Client: My target is a thioredoxin family protein from Streptomyces, possibly a single domain of it. Its sequence is: MKYASAVIEVNSVEQFSELLDTEPRLIVMFTATWCGPCRAIKPEFDRQSMEHGTVTFASVDIDRTPELARQFRIRQVPTFFAIVDGEQHDNFSGANWQRLDDMVHYLASH

My starting binder is an antibody Fv: VH: EVKLLESGPGLVAPSESLSITCTISGFSLDKHFISWIRQPPGKGLEWLGVITSDGRTYFNSLFKSRLSITRDNSKSQVFLEMDSLQTDDTAMYYCAKRVKGRGMMYWGQGTSVTVSS VL: EIVMTQSPKFMSTSIGDRVNITCKATQNDFFLITWYQQKPGQSPQALIFLNTNRYTGVPARFTGSGSGTDFTLTINNVKSEDLADYFCLQTNKSPHTFGSGTKLEIK

A model of the two together, with the target as the first chain:
């Protein structure tokens, strides 16, 4: 069992709160089904989740869990947050493969 | 069933060290974070630091050089140590558990520490 | 360090009133805050997490609102048992910081 599970789809505020409390290295992708750039970068997000077992990868659909989108003031998708021990360390918006790779490596090294 | 209980010395002379033990029951330290907080008499709450589920520690920079947080999972205990106490370190000292998905829900009853010569 | 500016510092109110307690972060960020109630002689008790969500057992008259840097705890239909100090807490960044507190008195 060398790999963590694939991307965790977050379906409630309660589920997100649990991840925030328990996962030491968390990357969160805010996304939507209608978002073309989200679909373009999703395969890379999935691939990274399989390669970096020490980092927990989660996705939040802003339409399915709009409460979280409001709390994080999501104005654009995709938007990514890096969270270390429940603390927000970095975020960016847009389908930027280099920024995503940088964020994942940051989480893997901390 | 979740309980936290602080146990400390009560009275400490200035320049001496403080050691407080937080004994927990009803949950596992390897799955939850424990924070330490203090409250000087008649004043607000001051966050001191946290030990994570995998044993990493983060401290308030105002106290960082004086603080140590450690744990013994087999005894269900977390330890706060603070060096070089002064009279303004007089406070009620609390440990608190983060509840999965709910943040910090459970606090101990606190233990009073007075720093006096 | 993130300063959480809490107001008012002191409030005297009547049973049945609606009370608003505010908490403002001094830095622009996406804070997720927790609200606590501390009755005289007791340890703090959790009321609200993630800005707006009530802990189990917290009466519906307590509501949290706001996002970003500005947050409000609202107590509707104040009751005599609501006499307490109220605090916000940010855990976005270390050191974690509490608001300076609001003392609510009931008359």
């Amino acid at each position: 069992m060398k790999y963590a599970s694939a991307v965790i789809e977050v379906n409630s505020v309660e589920q997100f709160s649990e991840l925030l409390d328990t996962e030491p290295r968390l990357i969160v992708m805010f996304t939507a089904t209608w978002c073309g750039p989200c679909r373009a970068i999703k395969p890379e997000f999935d691939r990274q989740s399989m390669e970096h077992g020490t980092v927990t990868f989660a996705s939040v659909d802003i339409d399915r869990t709009p409460e979280l989108a409001r709390q994080f003031r999501i104005r654009q998708v995709p938007t990514f947050f890096a969270i270390v021990d429940g603390e927000q360390h970095d975020n960016f918006s847009g389908a930027n493969w280099q920024r995503l790779d940088d964020m994942v490596h940051y989480l893997a090294s901390h | 069933e979740v309980k936290l209980l602080e146990s400390g010395p009560g009275l400490v002379a200035p320049s001496e060290s403080l050691s407080i033990t937080c004994t927990i029951s009803g949950f596992s330290l390897d799955k939850h974070f424990i924070s330490w907080i203090r409250q000087p008499p008649g004043k607000g709450l001051e966050w001191l630091g946290v030990i994570t589920s995998d044993g990493r520690t983060y401290f308030n920079s105002l106290f960082k050089s004086r603080l140590s947080i450690t744990r013994d999972n087999s005894k269900s205990q977390v330890f706060l140590e603070m060096d070089s106490l002064q009279t303004d370190d007089t406070a009620m000292y609390y440990c608190a558990k983060r509840v999965k998905g709910r943040g910090m829900m459970y606090w101990g009853q606190g233990t009073s520490v007075t720093v006096s010569s | 360090e993130i300063v959480m500016t809490q107001s008012p510092k002191f409030m005297s109110t009547s049973i049945g009133d609606r009370v608003n307690i505010t908490c403002k972060a001094t830095q622009n960020d996406f804070f997720l805050i927790t609200w606590y109630q501390q009755k005289p002689g007791q340890s703090p008790q959790a009321l609200i997490f993630l800005n707006t969500n009530r802990y189990t057992g917290v009466p519906a008259r307590f509501t949290g609102s706001g996002s970003g840097t500005d947050f409000t705890l609202t107590i509707n239909n104040v009751k005599s048992e609501d006499l307490a100090d109220y605090f916000c807490l940010q855990t976005n960044k270390s050191p974690h910081t509490f608001g300076s507190g609001t003392k609510l008195e009931i008359k």

Where does it sit?

Consultant: It covers helical residues including S17, D21, Q71 and F72, and a stretch of strand and loop from F81 to Q88. Those are target residues; I mark the binder's as heavy or light, numbered sequentially along each chain. All structures and binding outcomes here are computed, and none has been checked by experiment. Each variant is compared with the baseline, the best design so far.

Client: What does heavy D54R do?

Consultant: Predicted affinity is higher, so this becomes the baseline. In CDR-H2, the aspartate only grazes target P24, whereas the longer arginine rests against it, which may explain the gain. Heavy R56 also loses both its unfavorable closeness to R25 and its salt bridge with D85.

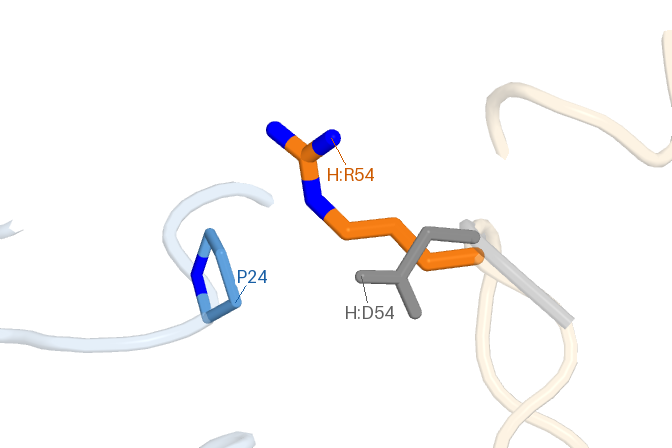
Heavy D54R beside target P24, with the old side chain gray, the new one orange and target residues blue. Here and below, any dashes link polar atoms that lie close in one sampled model; the text follows the consensus of the predictions, so the two can differ.

Client: And light F30P?

Consultant: Predicted binding is weaker. The phenylalanine in CDR-L1 lies against the target's aromatic F72 and F81, while proline in this variant only skims F72 and its surroundings. Heavy R56 also returns close to the like-charged R25. The baseline stays.

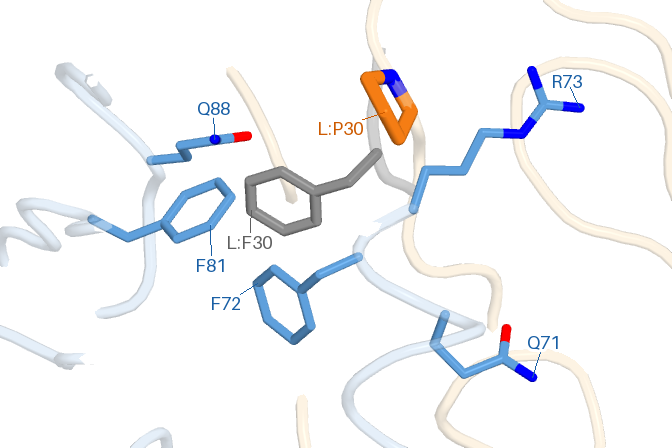
Light F30P with target Q71, F72, R73, F81 and Q88.

Client: What about heavy V99S, light D29E and light F30P together?

Consultant: Predicted binding is improved, and all three carry forward. Here light P30 does nestle against F72 and F81, and its backbone hydrogen-bonds to Q88. Heavy R56 regains its salt bridge with D85, and light T52 bonds to Q71. Heavy S99, like the valine, hardly reaches D21, and light E29 gives up a faint touch on Q88. These two may help the proline settle indirectly, but their effects cannot be separated.

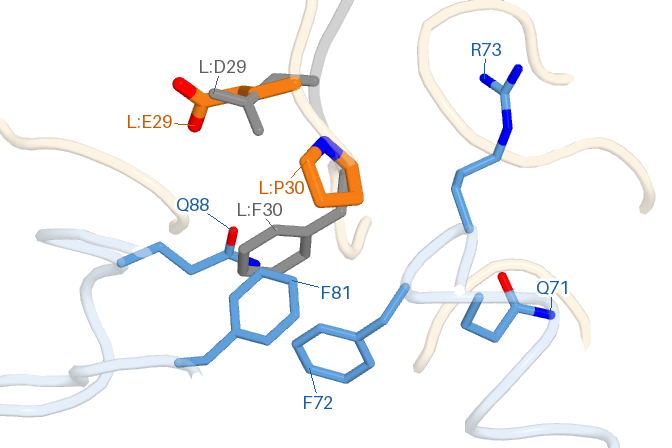
Light F30P and D29E with target Q71, F72, R73, F81 and Q88.

Client: How do heavy T52N, light F31Q and light L50H fare?

Consultant: Predicted affinity is much lower, and the variant has no reliable placement on the target. In the baseline, heavy T52 sits against D85, light F31 brushes Q71, and light L50 lies on V13 and S17. Polar replacements may suit those spots poorly, but the new contacts are too uncertain to tell.

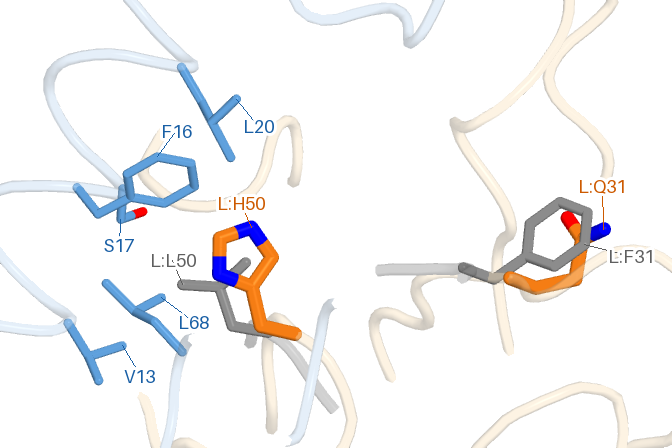
Light L50H and F31Q, laid onto the earlier design's pose, with target V13, F16, S17, L20 and L68.

Client: Suppose the substitutions are heavy Y58F, light P30L and light L50I?

Consultant: That set is predicted to be very harmful. Heavy F58 still touches D85 but lacks the hydroxyl that bonded to it. Light L30 trades F81 for R73 and loses the Q88 backbone bond, while light I50 keeps V13 and S17. Hydrogen bonds from light T52 to Q71 and light N92 to Q88 also vanish. These losses plausibly add up, with no one substitution clearly responsible.

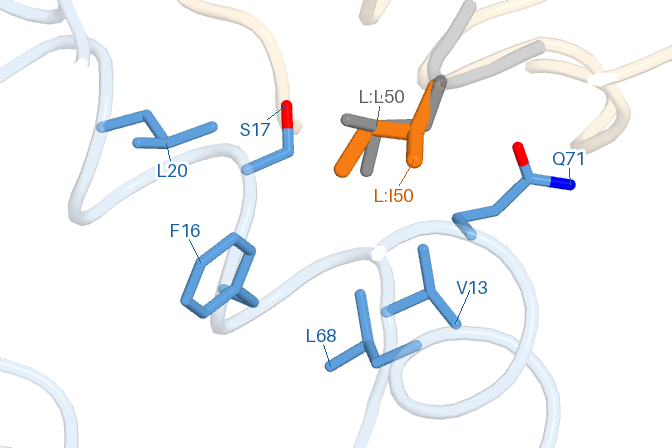
Light L50I with target V13, F16, S17, L20, L68 and Q71.

Client: What happens with heavy R56N, heavy K100H and light N92H?

Consultant: Predicted binding is sharply reduced. Heavy N56 removes the repulsion with R25 but also the D85 salt bridge, and heavy H100 gains a backbone bond to D21. Light H92 still touches Q88 but no longer pairs with its backbone, and light P30 loses F81 and its own Q88 bond. Loosening around Q88 may outweigh the new bonds elsewhere.

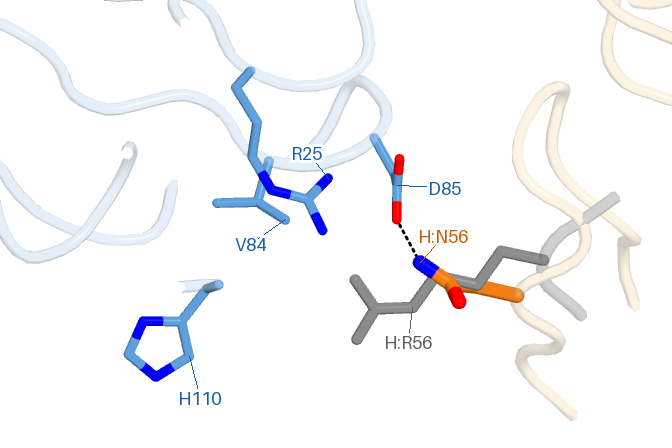
Heavy R56N with target R25, V84, D85 and H110.

Client: And light P30R by itself?

Consultant: Predicted affinity is lower. Arginine keeps the proline's contacts with F72, F81 and Q88, and adds hydrogen bonds to N91 and the F72 backbone. The contacts therefore don't explain the drop; losing proline's rigidity or placing a charge beside aromatic rings may carry a cost.

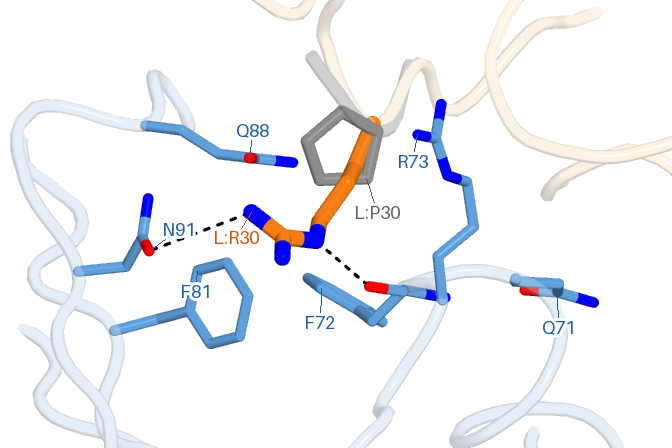
Light P30R with target Q71, F72, R73, F81, Q88 and N91.

Client: What about heavy R102V?

Consultant: Predicted binding is stronger, and this variant becomes the baseline. The arginine in CDR-H3 lies against E14, with a backbone bond to it. Valine instead tucks against L20 and G86 and bonds through its backbone to D21. Heavy K100 and G101 gain backbone bonds to D21 too, and heavy R98 bonds to the D85 backbone, although light L50 loses V13. A compact hydrophobic side chain seems to let the loop seat more snugly.

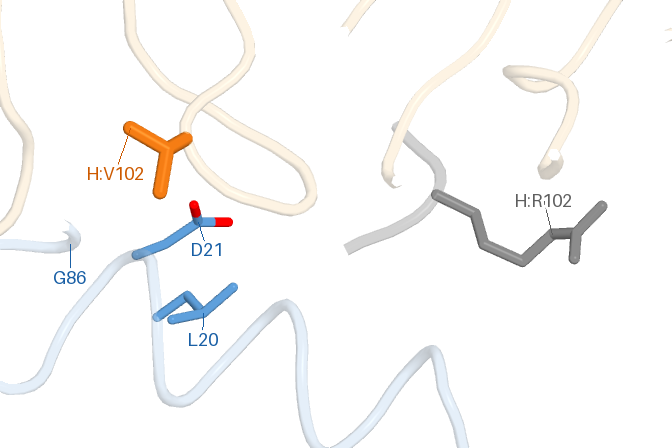
Heavy R102V, with the old binder laid onto the new pose, beside target L20, D21 and G86.

Client: How does the combination of light P30F, light T52L and light N53S do?

Consultant: Predicted binding is far weaker. Light F30 keeps the proline's contacts and adds N91, and light S53 turns a faint touch on Q71 into a hydrogen bond. Light L52 lies against R70 and Q71 but cannot make threonine's bonds to E67 and Q71. That lost hydroxyl is a plausible cause, though it is not isolated here.

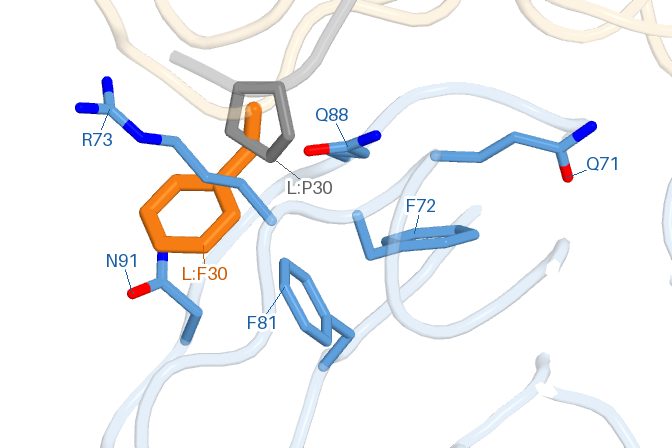
Light P30F with target Q71, F72, R73, F81, Q88 and N91.

Client: And heavy F33H?

Consultant: Predicted binding is essentially unchanged, so the baseline stays. Phenylalanine in CDR-H1 presses on D85, whereas histidine only brushes D85 and D21. Heavy R98 gains a salt bridge and a hydrogen bond with D21 as heavy G101 and V102 lose their bonds to it, so the changes may cancel.

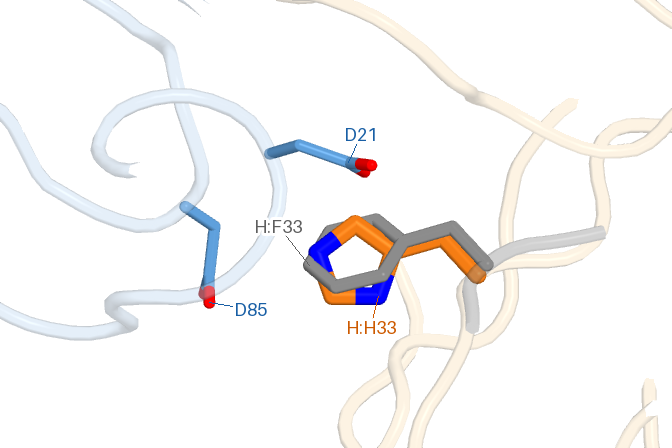
Heavy F33H with target D21 and D85.

Client: What does light N92R do?

Consultant: It is predicted to be harmful. This CDR-L3 arginine preserves asparagine's backbone pairing with Q88 and adds another hydrogen bond to it. However, light P30 loses contact with F81, which suggests that the larger side chain disturbs the neighboring hydrophobic fit.

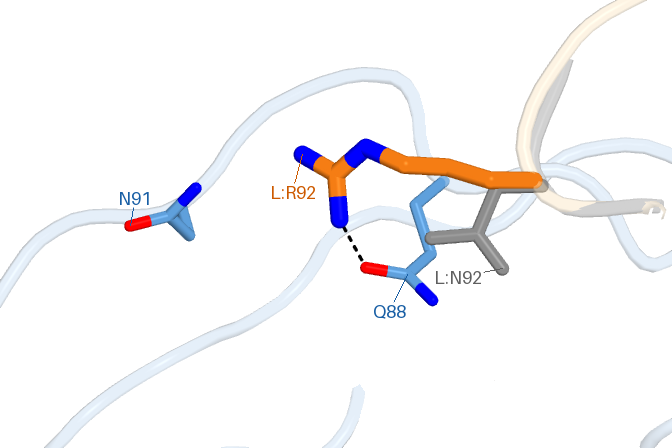
Light N92R with target Q88 and N91.

Client: What about heavy R56K, light N51K and light S94I?

Consultant: Predicted affinity is far lower, with no trustworthy pose to inspect. In the baseline, heavy R56 has only marginal contacts, light N51 rests on Q71, and light S94 bonds to E87 through both backbone and side chain. Isoleucine has no hydroxyl to offer E87, but any of the three could contribute.

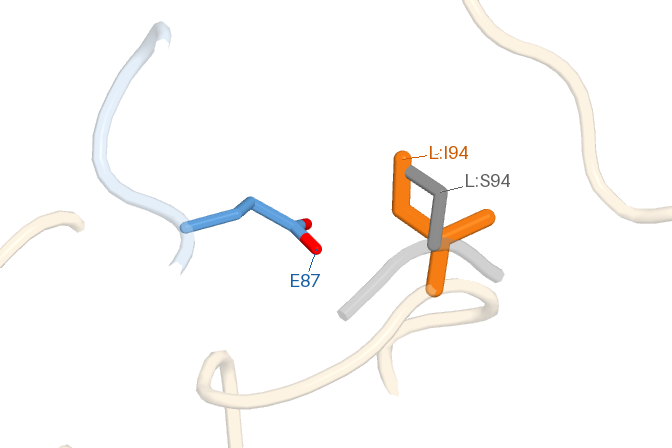
Light S94I with target E87.

Client: And light S94K alone?

Consultant: Predicted binding is greatly reduced. Lysine forms a salt bridge with E87, but serine's hydrogen bonds to it disappear, and light N92 no longer rests against Q88. Heavy R98 gains contact with D21. A long, flexible side chain seems a poor replacement for serine's close bonding, even with a complementary charge.

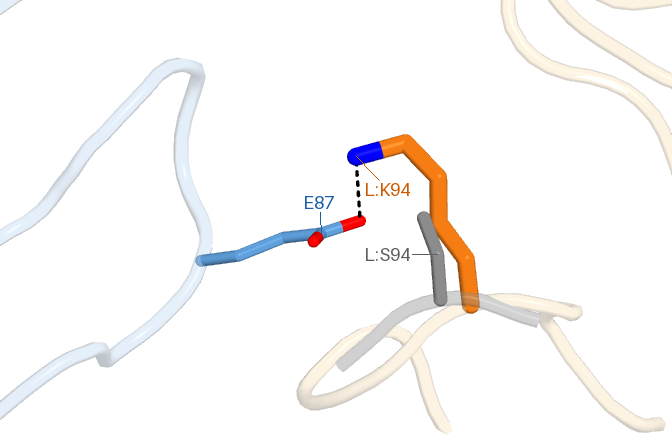
Light S94K with target E87.

Client: How does heavy R56M fare?

Consultant: It is predicted to be harmless, with no real gain either, and is not kept. In this baseline the arginine only skims V84, D85 and H110, and methionine merely grazes R25. The position appears peripheral in this pose.

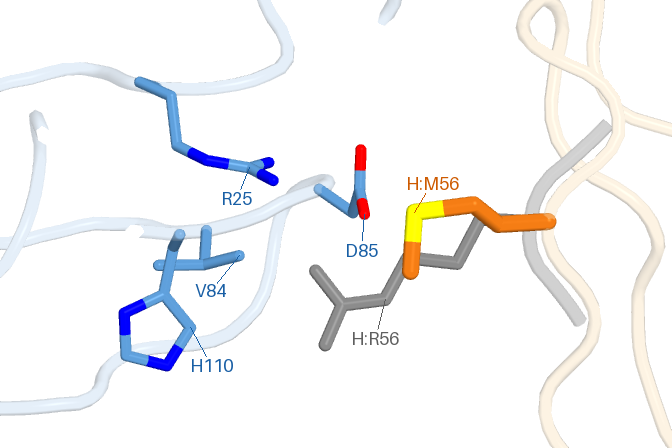
Heavy R56M with target R25, V84, D85 and H110.

Client: And light S94R?

Consultant: Predicted affinity is lower, though the drop is smaller than with lysine. Arginine forms a salt bridge with E87 and also lies against it, perhaps softening the loss of serine's hydrogen bonds. Heavy R56 also moves close to the like-charged R25. The baseline stays.

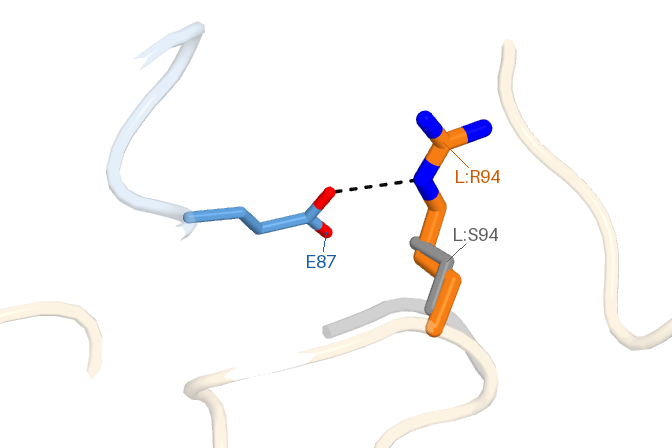
Light S94R with target E87.

Client: Which design comes out best overall?

Consultant: The one with heavy D54R, V99S and R102V plus light D29E and F30P. Its predicted binding is much stronger than the starting design's, and its modelled interface is confident. Its sequences are: VH: EVKLLESGPGLVAPSESLSITCTISGFSLDKHFISWIRQPPGKGLEWLGVITSRGRTYFNSLFKSRLSITRDNSKSQVFLEMDSLQTDDTAMYYCAKRSKGVGMMYWGQGTSVTVSS VL: EIVMTQSPKFMSTSIGDRVNITCKATQNEPFLITWYQQKPGQSPQALIFLNTNRYTGVPARFTGSGSGTDFTLTINNVKSEDLADYFCLQTNKSPHTFGSGTKLEIK

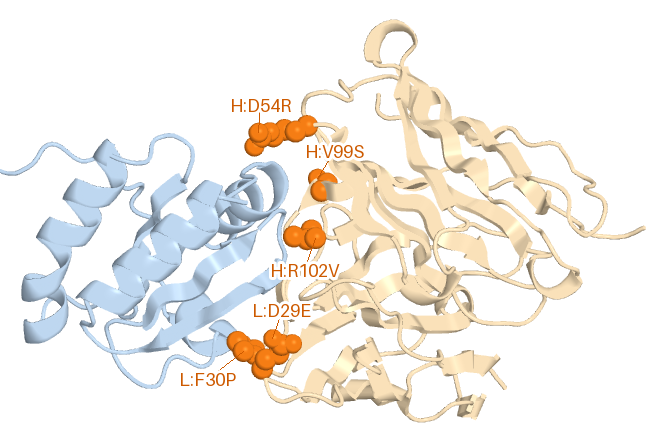
The whole final complex, with the target pale blue, the binder pale orange and side chains that differ from the start as orange spheres.

Client: So what does this target want from a binder?

Consultant: The predictions favor compact hydrophobic contacts surrounded by short hydrogen bonds. On the heavy chain, that means valine at 102 against L20 and G86, with the CDR-H3 backbone bonding to D21. Arginine at heavy 54 reaches P24, and tyrosine at heavy 58 offers D85 a hydroxyl. Heavy 33 tolerates histidine and heavy 56 methionine.

On the light chain, they favor proline at 30 against F72 and F81, though only in the company of heavy S99 and light E29. Small polar residues serve elsewhere: light N92 pairs with the Q88 backbone, and light S94 bonds to E87 alongside light H96. Light T52, bonding to E67 and Q71, and light L50 on S17 look worth keeping, although the evidence for them and for heavy Y58 comes only from combined substitutions.

Avoid arginine at light 30, 92 or 94, and lysine at light 94. Each makes an appealing new hydrogen bond or salt bridge, yet lowers predicted affinity.